The target was the toxin-antitoxin biofilm protein TabA from Lentisphaerota, possibly a single domain of it, and the binder was an antibody Fv.

Target sequence: MILDSLKNWRLYAEAHPLFQPAFDFLLTQPLATLELGRIDLRGDDLYALVQEPVGRPPASAKLEVHRRYIDLQMVVSGDEQMGWSPLSGLGHDLGFDEAKDCGFYSDAPLAWFPVRPGCFAIFYPEDAHAPCCGQGVCRKIVLKIKA

Starting design: VH: EVQLVESGGGLVQPGGSLRLSCAASGFDFRHSIMNWVRQAPGKGLEWVGEINNVNGEITTHYAESVKGRFTISRDDSKNSLYLQMNSLKTEDTAVYYCARHPFYSYTPSGFTLYENPWGQGTTVTVSS VL: DIVMTQTPLSLSVTPGQPASISCKSSQSFSPRSPKRLPNWVLQKPGQSPQRLIYEASKRDSGVPDRFSGSGSGTDFTLKISRVEAEDVGVYYCMQYRQLPTFGQGTKLEIK

Backbone model:
Amino acid sequence: MILDSLKNWRLYAEAHPLFQPAFDFLLTQPLATLELGRIDLRGDDLYALVQEPVGRPPASAKLEVHRRYIDLQMVVSGDEQMGWSPLSGLGHDLGFDEAKDCGFYSDAPLAWFPVRPGCFAIFYPEDAHAPCCGQGVCRKIVLKIKA
Amino acid sequence: EVQLVESGGGLVQPGGSLRLSCAASGFDFRHSIMNWVRQAPGKGLEWVGEINNVNGEITTHYAESVKGRFTISRDDSKNSLYLQMNSLKTEDTAVYYCARHPFYSYTPSGFTLYENPWGQGTTVTVSS
Amino acid sequence: DIVMTQTPLSLSVTPGQPASISCKSSQSFSPRSPKRLPNWVLQKPGQSPQRLIYEASKRDSGVPDRFSGSGSGTDFTLKISRVEAEDVGVYYCMQYRQLPTFGQGTKLEIK
């Protein structure tokens, strides 16, 4: 997994063929005022989800995994904490939904970290994550990047 | 049409100050990384610095040869880029260009690279 | 900083003959990230610089097909298959994988 400020985007842009256009979207779009919902950047290969979730207690969050996508999750405003564990260390599988490309584990996250406004986290398929924890509304962009 | 027009060049003594401007049109200036590039007489191109707006926060980077003496700023309401040059040296004599950092935008057929125009340049001469 | 080194620094060519310009970088560029590969820029006499080649090998709009770019890793090449009088100027390789840097330039002249 990666956690950093968007100002350091150049360090990561080469790690995947679609990371450069993903960062270009984050750098060139009016993130604070984009309409909620899905924006196709390259069909199902690269798309953005504009979201304003209400934060949840860390105890109510389950670790989730994706098999077909890398998640780049960028916080635009508000408070968010995220949980993380390597997938290989998890033991309490709750099943995987192939249609949604999402599975869950009830294991406790190995680590918790704040993702502040202007910062992002990248979660690969090997990274289980528990997003959207905290108080109040958080505005965020989730880029789904085909693995 | 994408356009960049530099101005504010002139003759100045060593140790003096000068402020360059770049007027931008035809693109989303407030969501663009902007650069200054210079060319001394008979020499090659040298990157001077950049300015970016990252989630509402202005970030700047400078070439080592100008760090601490030059300041890049922007006024997004006027689509204008500025270069404040202080403690000028004779080696700062150059034509100064502003330029937009290239970005990819999506289209139905894939990603395309934004136009990357250069302005006409403005000449700064530092001599006693 | 990524240092870009051009050879030759000067080139004198008979019209209709080919030309080749080399650019070596101090750091390797990944073929998996083609959008970060170096550009080639031409500055004609008395003019502002203009982009010729991006992504190491793609011609910009309006650039004649006698211009071609190639290369990978640390080694990049610009070729002109048949030099014409309007090709006179200084050619720069440049990168923006990190903060932008330019090669020293290669001056092309007609014999």

The site combined a helical face, including Pro21, Asp24 and Phe25, with loop residues such as Glu14 and Pro17 and strand residues such as Leu41 and Met74. Binder residues carry H: (heavy chain) or L: (light chain), target residues have no prefix, and numbering is sequential along each chain. All structures and effects came from computational prediction, and none was confirmed by experiment. Each mutant was compared with the parent sequence, the best design up to that point.

## Mutant 1: L:Ser33→Phe

With L:Ser33→Phe in CDR-L1, the modelled interaction got stronger. The serine had hydrogen-bonded to the backbone of Glu14, whereas the phenylalanine lay across Glu14, His16 and Pro17. Broader coverage of this loop probably outweighed the lost bond, although L:Arg36 also gained a salt bridge to Glu14 and some heavy-chain contacts dropped away. The change was kept.

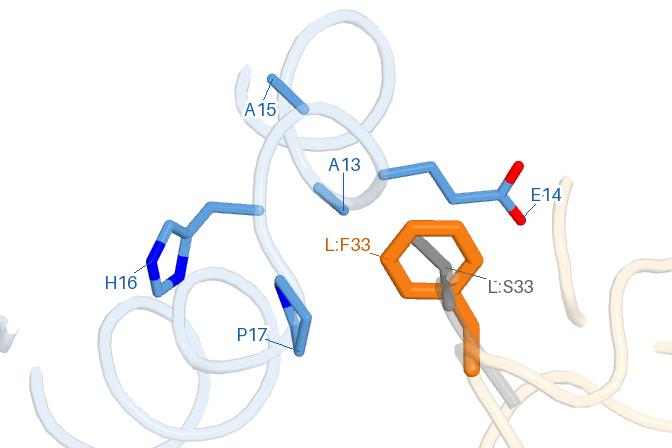
L:Ser33→Phe beside Glu14, His16 and Pro17, with the old side chain gray, the new one orange and target residues blue. Only one of the repeated predictions is pictured each time, with dashes for its possible hydrogen bonds; the description keeps to bonds found in a majority of the models.

## Mutant 2: H:Tyr106→Phe

H:Tyr106→Phe in CDR-H3 was predicted to boost binding and was carried forward. The tyrosine had rested against Gln29, Ile39 and Leu41 and hydrogen-bonded to the Asp40 backbone. Without its hydroxyl, the ring met Pro21, Asp24, Phe25 and Leu41, while H:Tyr104 gained contact with Pro21 and recovered a backbone hydrogen bond to Asp24. A fully nonpolar ring seemed to seat the loop better against the helix.

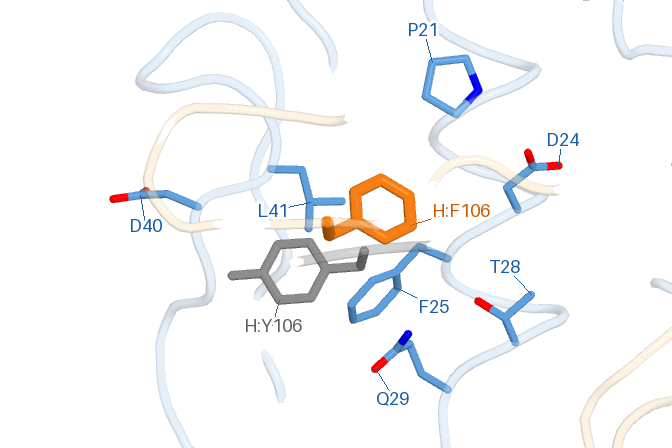
H:Tyr106→Phe with Pro21, Asp24, Phe25, Asp40 and Leu41.

## Mutant 3: H:Asn55→Tyr

H:Asn55→Tyr in CDR-H2 left the prediction about level and was not adopted. Both residues contacted Met74 and Gly118 and hydrogen-bonded to the Val76 backbone. Tyrosine added packing against Val76 and Pro117, while L:Phe33 lost touch with His16, for no net benefit.

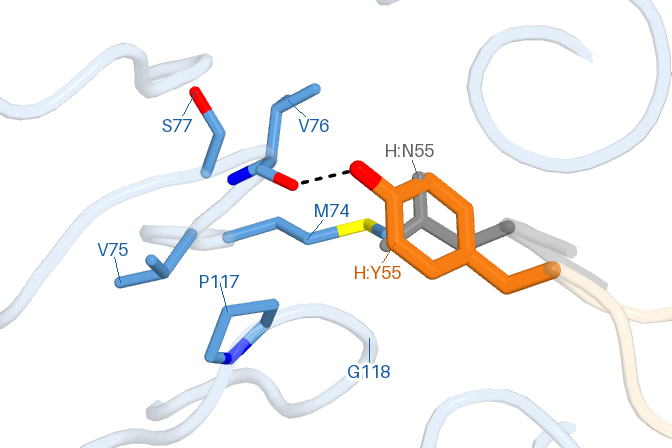
H:Asn55→Tyr near Met74, Val76, Pro117 and Gly118.

## Mutant 4: H:Phe111→Ser

After H:Phe111→Ser in CDR-H3, the modelled interface deteriorated sharply. The ring had leaned on Pro21 and Arg42, but serine made no lasting contact, and L:Lys35 lost both its Gln20 contact and its Asp24 salt bridge. The large hydrophobic side chain probably steadied the neighboring light chain as well as its own loop. Phenylalanine stayed.

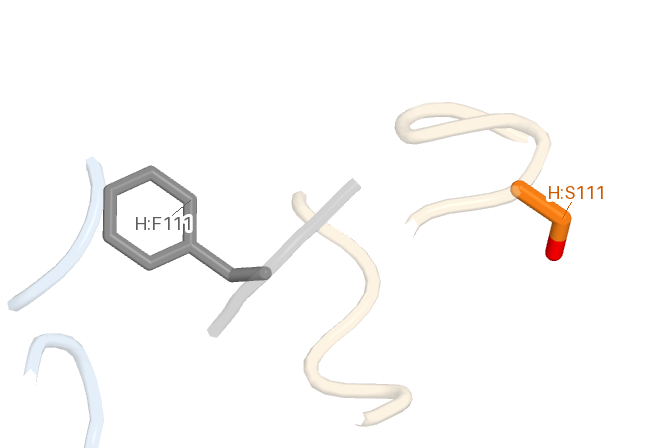
H:Phe111→Ser, with the old binder overlaid on the new pose and no target residue near enough to draw.

## Mutant 5: H:Ile33→Leu

H:Ile33→Leu in CDR-H1 came out far ahead in the prediction and entered the parent sequence. Either isomer only grazed Trp9 and Arg10, and the visible gain lay elsewhere, between H:Phe111 and Leu41. These contacts did not explain so large an effect. Moving the branch point away from the backbone may have helped the surrounding loops settle.

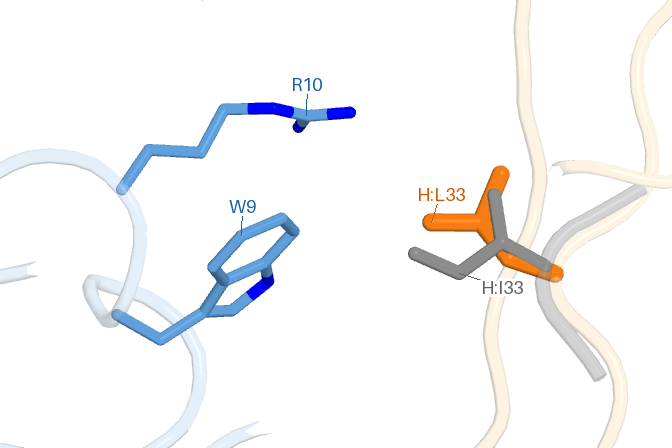
H:Ile33→Leu next to Trp9 and Arg10.

## Mutant 6: H:Tyr114→Gln

H:Tyr114→Gln in CDR-H3 was computed to be roughly neutral, so the parent sequence stood. Tyrosine had only brushed Thr28 and Gln29, and glutamine brushed Thr28, suggesting a peripheral position. Elsewhere, H:Phe103 reached Trp9 while H:Phe106 and L:Lys35 shed some helix contacts.

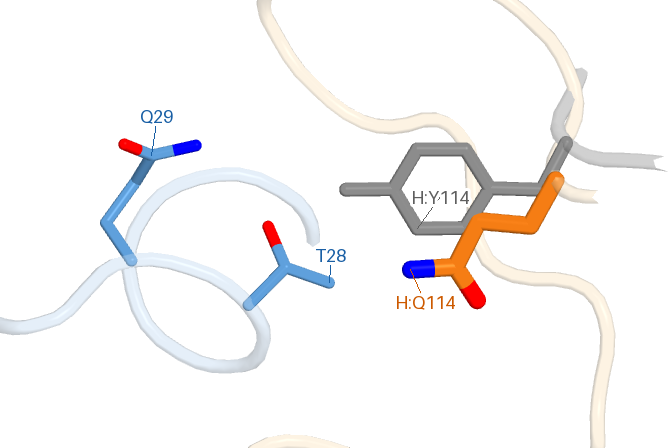
H:Tyr114→Gln near Thr28 and Gln29.

## Mutant 7: L:Phe33→Gln

L:Phe33→Gln was predicted to diminish binding and was dropped. Glutamine preserved the contacts with Glu14 and Pro17 and added hydrogen bonds to the backbones of Ala13 and His16. Like serine, it offered polar bonding yet trailed phenylalanine, perhaps because such bonds largely replace ones to water, whereas a ring against proline buries nonpolar surface.

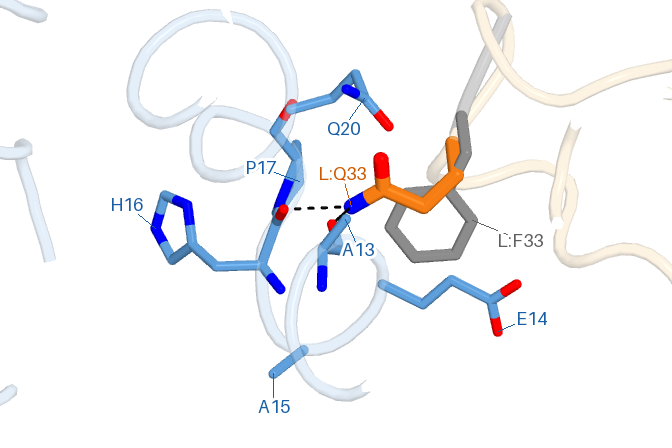
L:Phe33→Gln with Ala13, Glu14, His16 and Pro17.

## Mutant 8: L:Arg32→Ala

The modelled interaction held steady with L:Arg32→Ala in CDR-L1, and the change was set aside. Arginine had lain against Pro17, which alanine scarcely reached, so that contact appeared to contribute little.

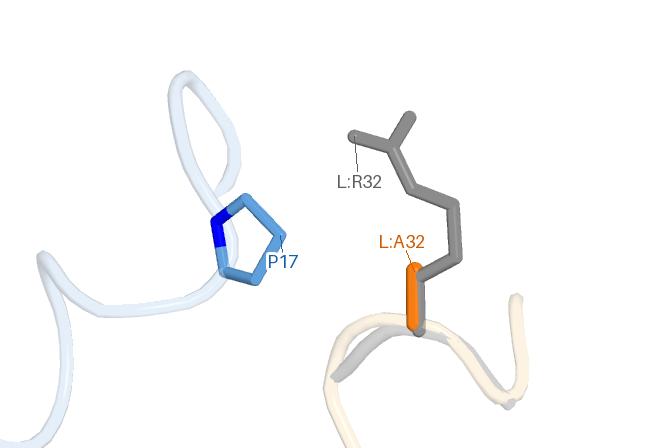
L:Arg32→Ala beside Pro17.

## Mutant 9: H:Leu33→Phe

H:Leu33→Phe was computed to be unfavorable, and leucine remained. The ring traded faint contact with Trp9 and Arg10 for packing against Leu27, while H:Thr59 lost Lys7. Since isoleucine had also trailed leucine, shape probably mattered more here than hydrophobicity or reach.

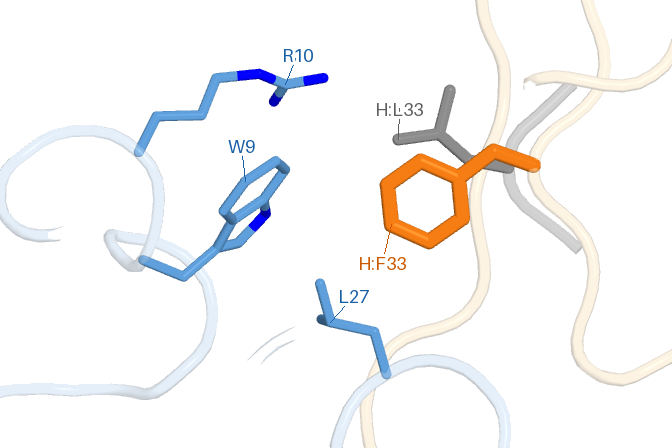
H:Leu33→Phe with Trp9, Arg10 and Leu27.

## Mutant 10: L:Arg32→Ser

L:Arg32→Ser made no appreciable difference to predicted binding and was not kept. Like alanine, serine retained only a trace of the arginine's Pro17 contact, again implying that neither length nor charge was needed.

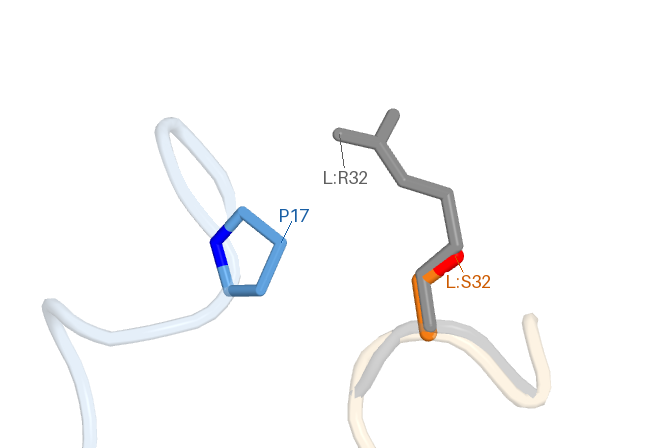
L:Arg32→Ser beside Pro17.

## Mutant 11: H:Asp28→Asn

H:Asp28→Asn in CDR-H1 came out about even in the prediction, leaving the parent sequence unchanged. Aspartate had skimmed Thr28, and asparagine had no consistent partner. The negative charge at this edge seemed dispensable.

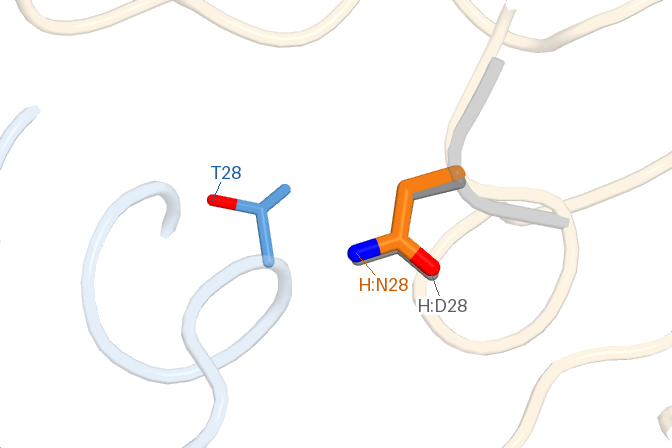
H:Asp28→Asn near Thr28.

## Mutant 12: H:His31→Met

With H:His31→Met in CDR-H1, the modelled interface fared much as before, and histidine was retained. It had spanned Thr28, Gln29 and Pro30, whereas methionine met only Thr28, and L:Lys35 lost its packing against Asp24. The wider footprint apparently added little.

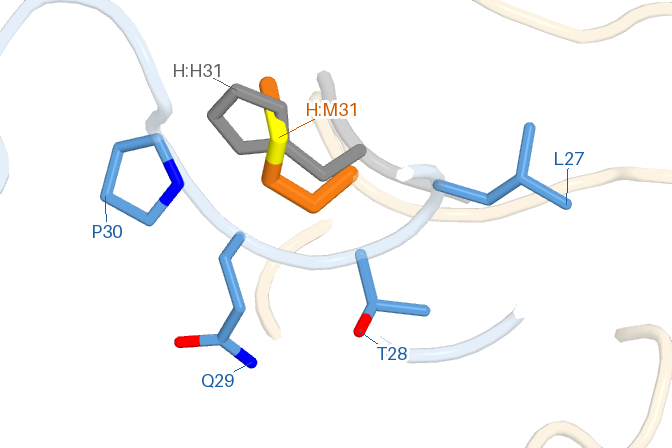
H:His31→Met with Thr28, Gln29 and Pro30.

## Mutant 13: H:Asn55→Leu

H:Asn55→Leu was computed to be about neutral and was passed over. Leucine kept Met74 and reached Leu31, but gave up Gly118 and the hydrogen bond to the Val76 backbone; L:Lys35 again lost packing against Asp24. Nonpolar contact may have offset the missing bond.

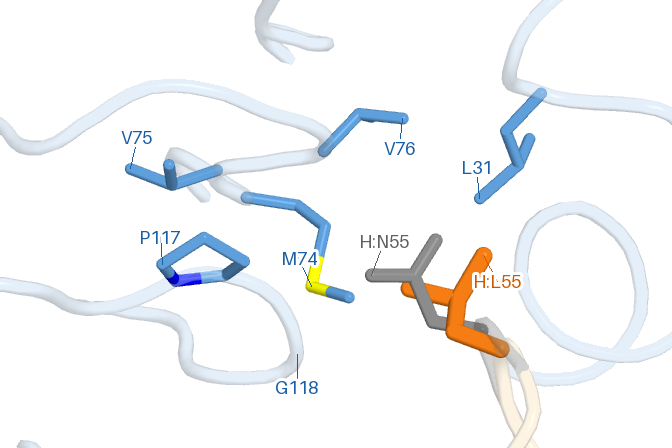
H:Asn55→Leu among Leu31, Met74, Val76 and Gly118.

## Mutant 14: L:Arg36→Thr

The modelled interface improved with L:Arg36→Thr in CDR-L1, which joined the parent sequence. Arginine had formed a salt bridge with Glu14 and a hydrogen bond with Gln20, and threonine hardly reached either. Packing of H:Phe111 against Leu41 and of L:Lys35 against Asp24 also disappeared, so the contacts did not account for the gain. Possibly, ordering and desolvating the long arginine cost more than its bonds returned.

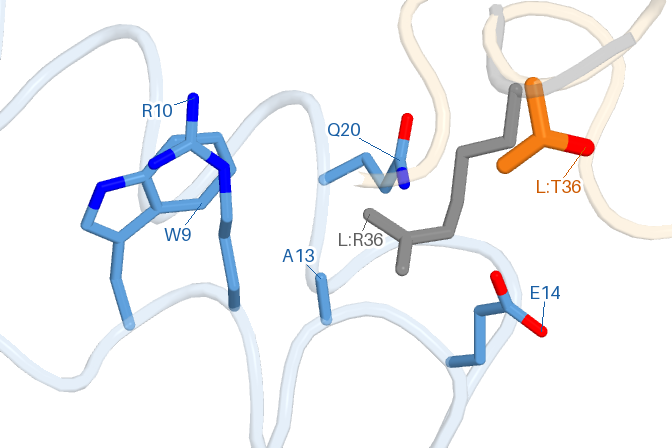
L:Arg36→Thr with Trp9, Arg10, Glu14 and Gln20.

## Mutant 15: L:Lys35→Arg

Predicted binding was essentially unchanged by L:Lys35→Arg in CDR-L1, so lysine stayed. Arginine shifted its packing from Gln20 to Asp24, and H:Phe111 regained Leu41. Both cations formed the Asp24 salt bridge, which probably made them interchangeable.

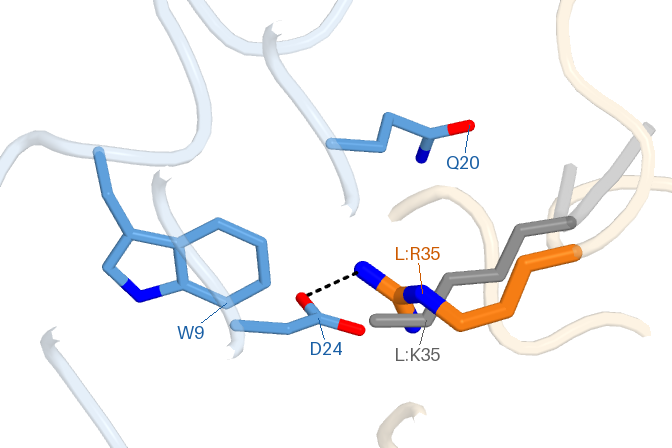
L:Lys35→Arg near Trp9, Gln20 and Asp24.

## Final design and target preferences

The best design carried H:Ile33→Leu/H:Tyr106→Phe/L:Ser33→Phe/L:Arg36→Thr. It came out far ahead of the start in the prediction, with a confidently modelled interface.

Final sequence: VH: EVQLVESGGGLVQPGGSLRLSCAASGFDFRHSLMNWVRQAPGKGLEWVGEINNVNGEITTHYAESVKGRFTISRDDSKNSLYLQMNSLKTEDTAVYYCARHPFYSFTPSGFTLYENPWGQGTTVTVSS VL: DIVMTQTPLSLSVTPGQPASISCKSSQSFSPRFPKTLPNWVLQKPGQSPQRLIYEASKRDSGVPDRFSGSGSGTDFTLKISRVEAEDVGVYYCMQYRQLPTFGQGTKLEIK

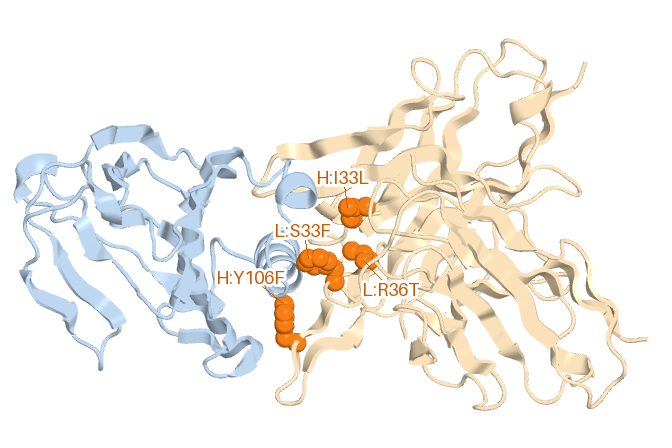
The final complex, with the target pale blue, the binder pale orange and side chains that differ from the start as orange spheres.

The predictions favored an aromatic CDR-H3 against the target's helix: phenylalanine over tyrosine at H:106, between Pro21, Phe25 and Leu41, and phenylalanine at H:111 against Pro21 and Arg42. They also favored phenylalanine at L:33 over Glu14 and Pro17, leucine at H:33, and threonine over arginine at L:36, while either lysine or arginine at L:35 paired with Asp24. H:Phe103, H:Tyr104 and the salt bridges from H:Glu50 to Arg10 and L:Arg97 to Glu14 also formed part of the interface, but were never varied.

Positions H:28, H:31, H:55, H:114 and L:32 tolerated the changes tried. The predictions argued against serine at H:111, polar side chains at L:33, and isoleucine or phenylalanine at H:33. On this surface they tended to reward well-fitted nonpolar side chains over additional hydrogen bonds or salt bridges.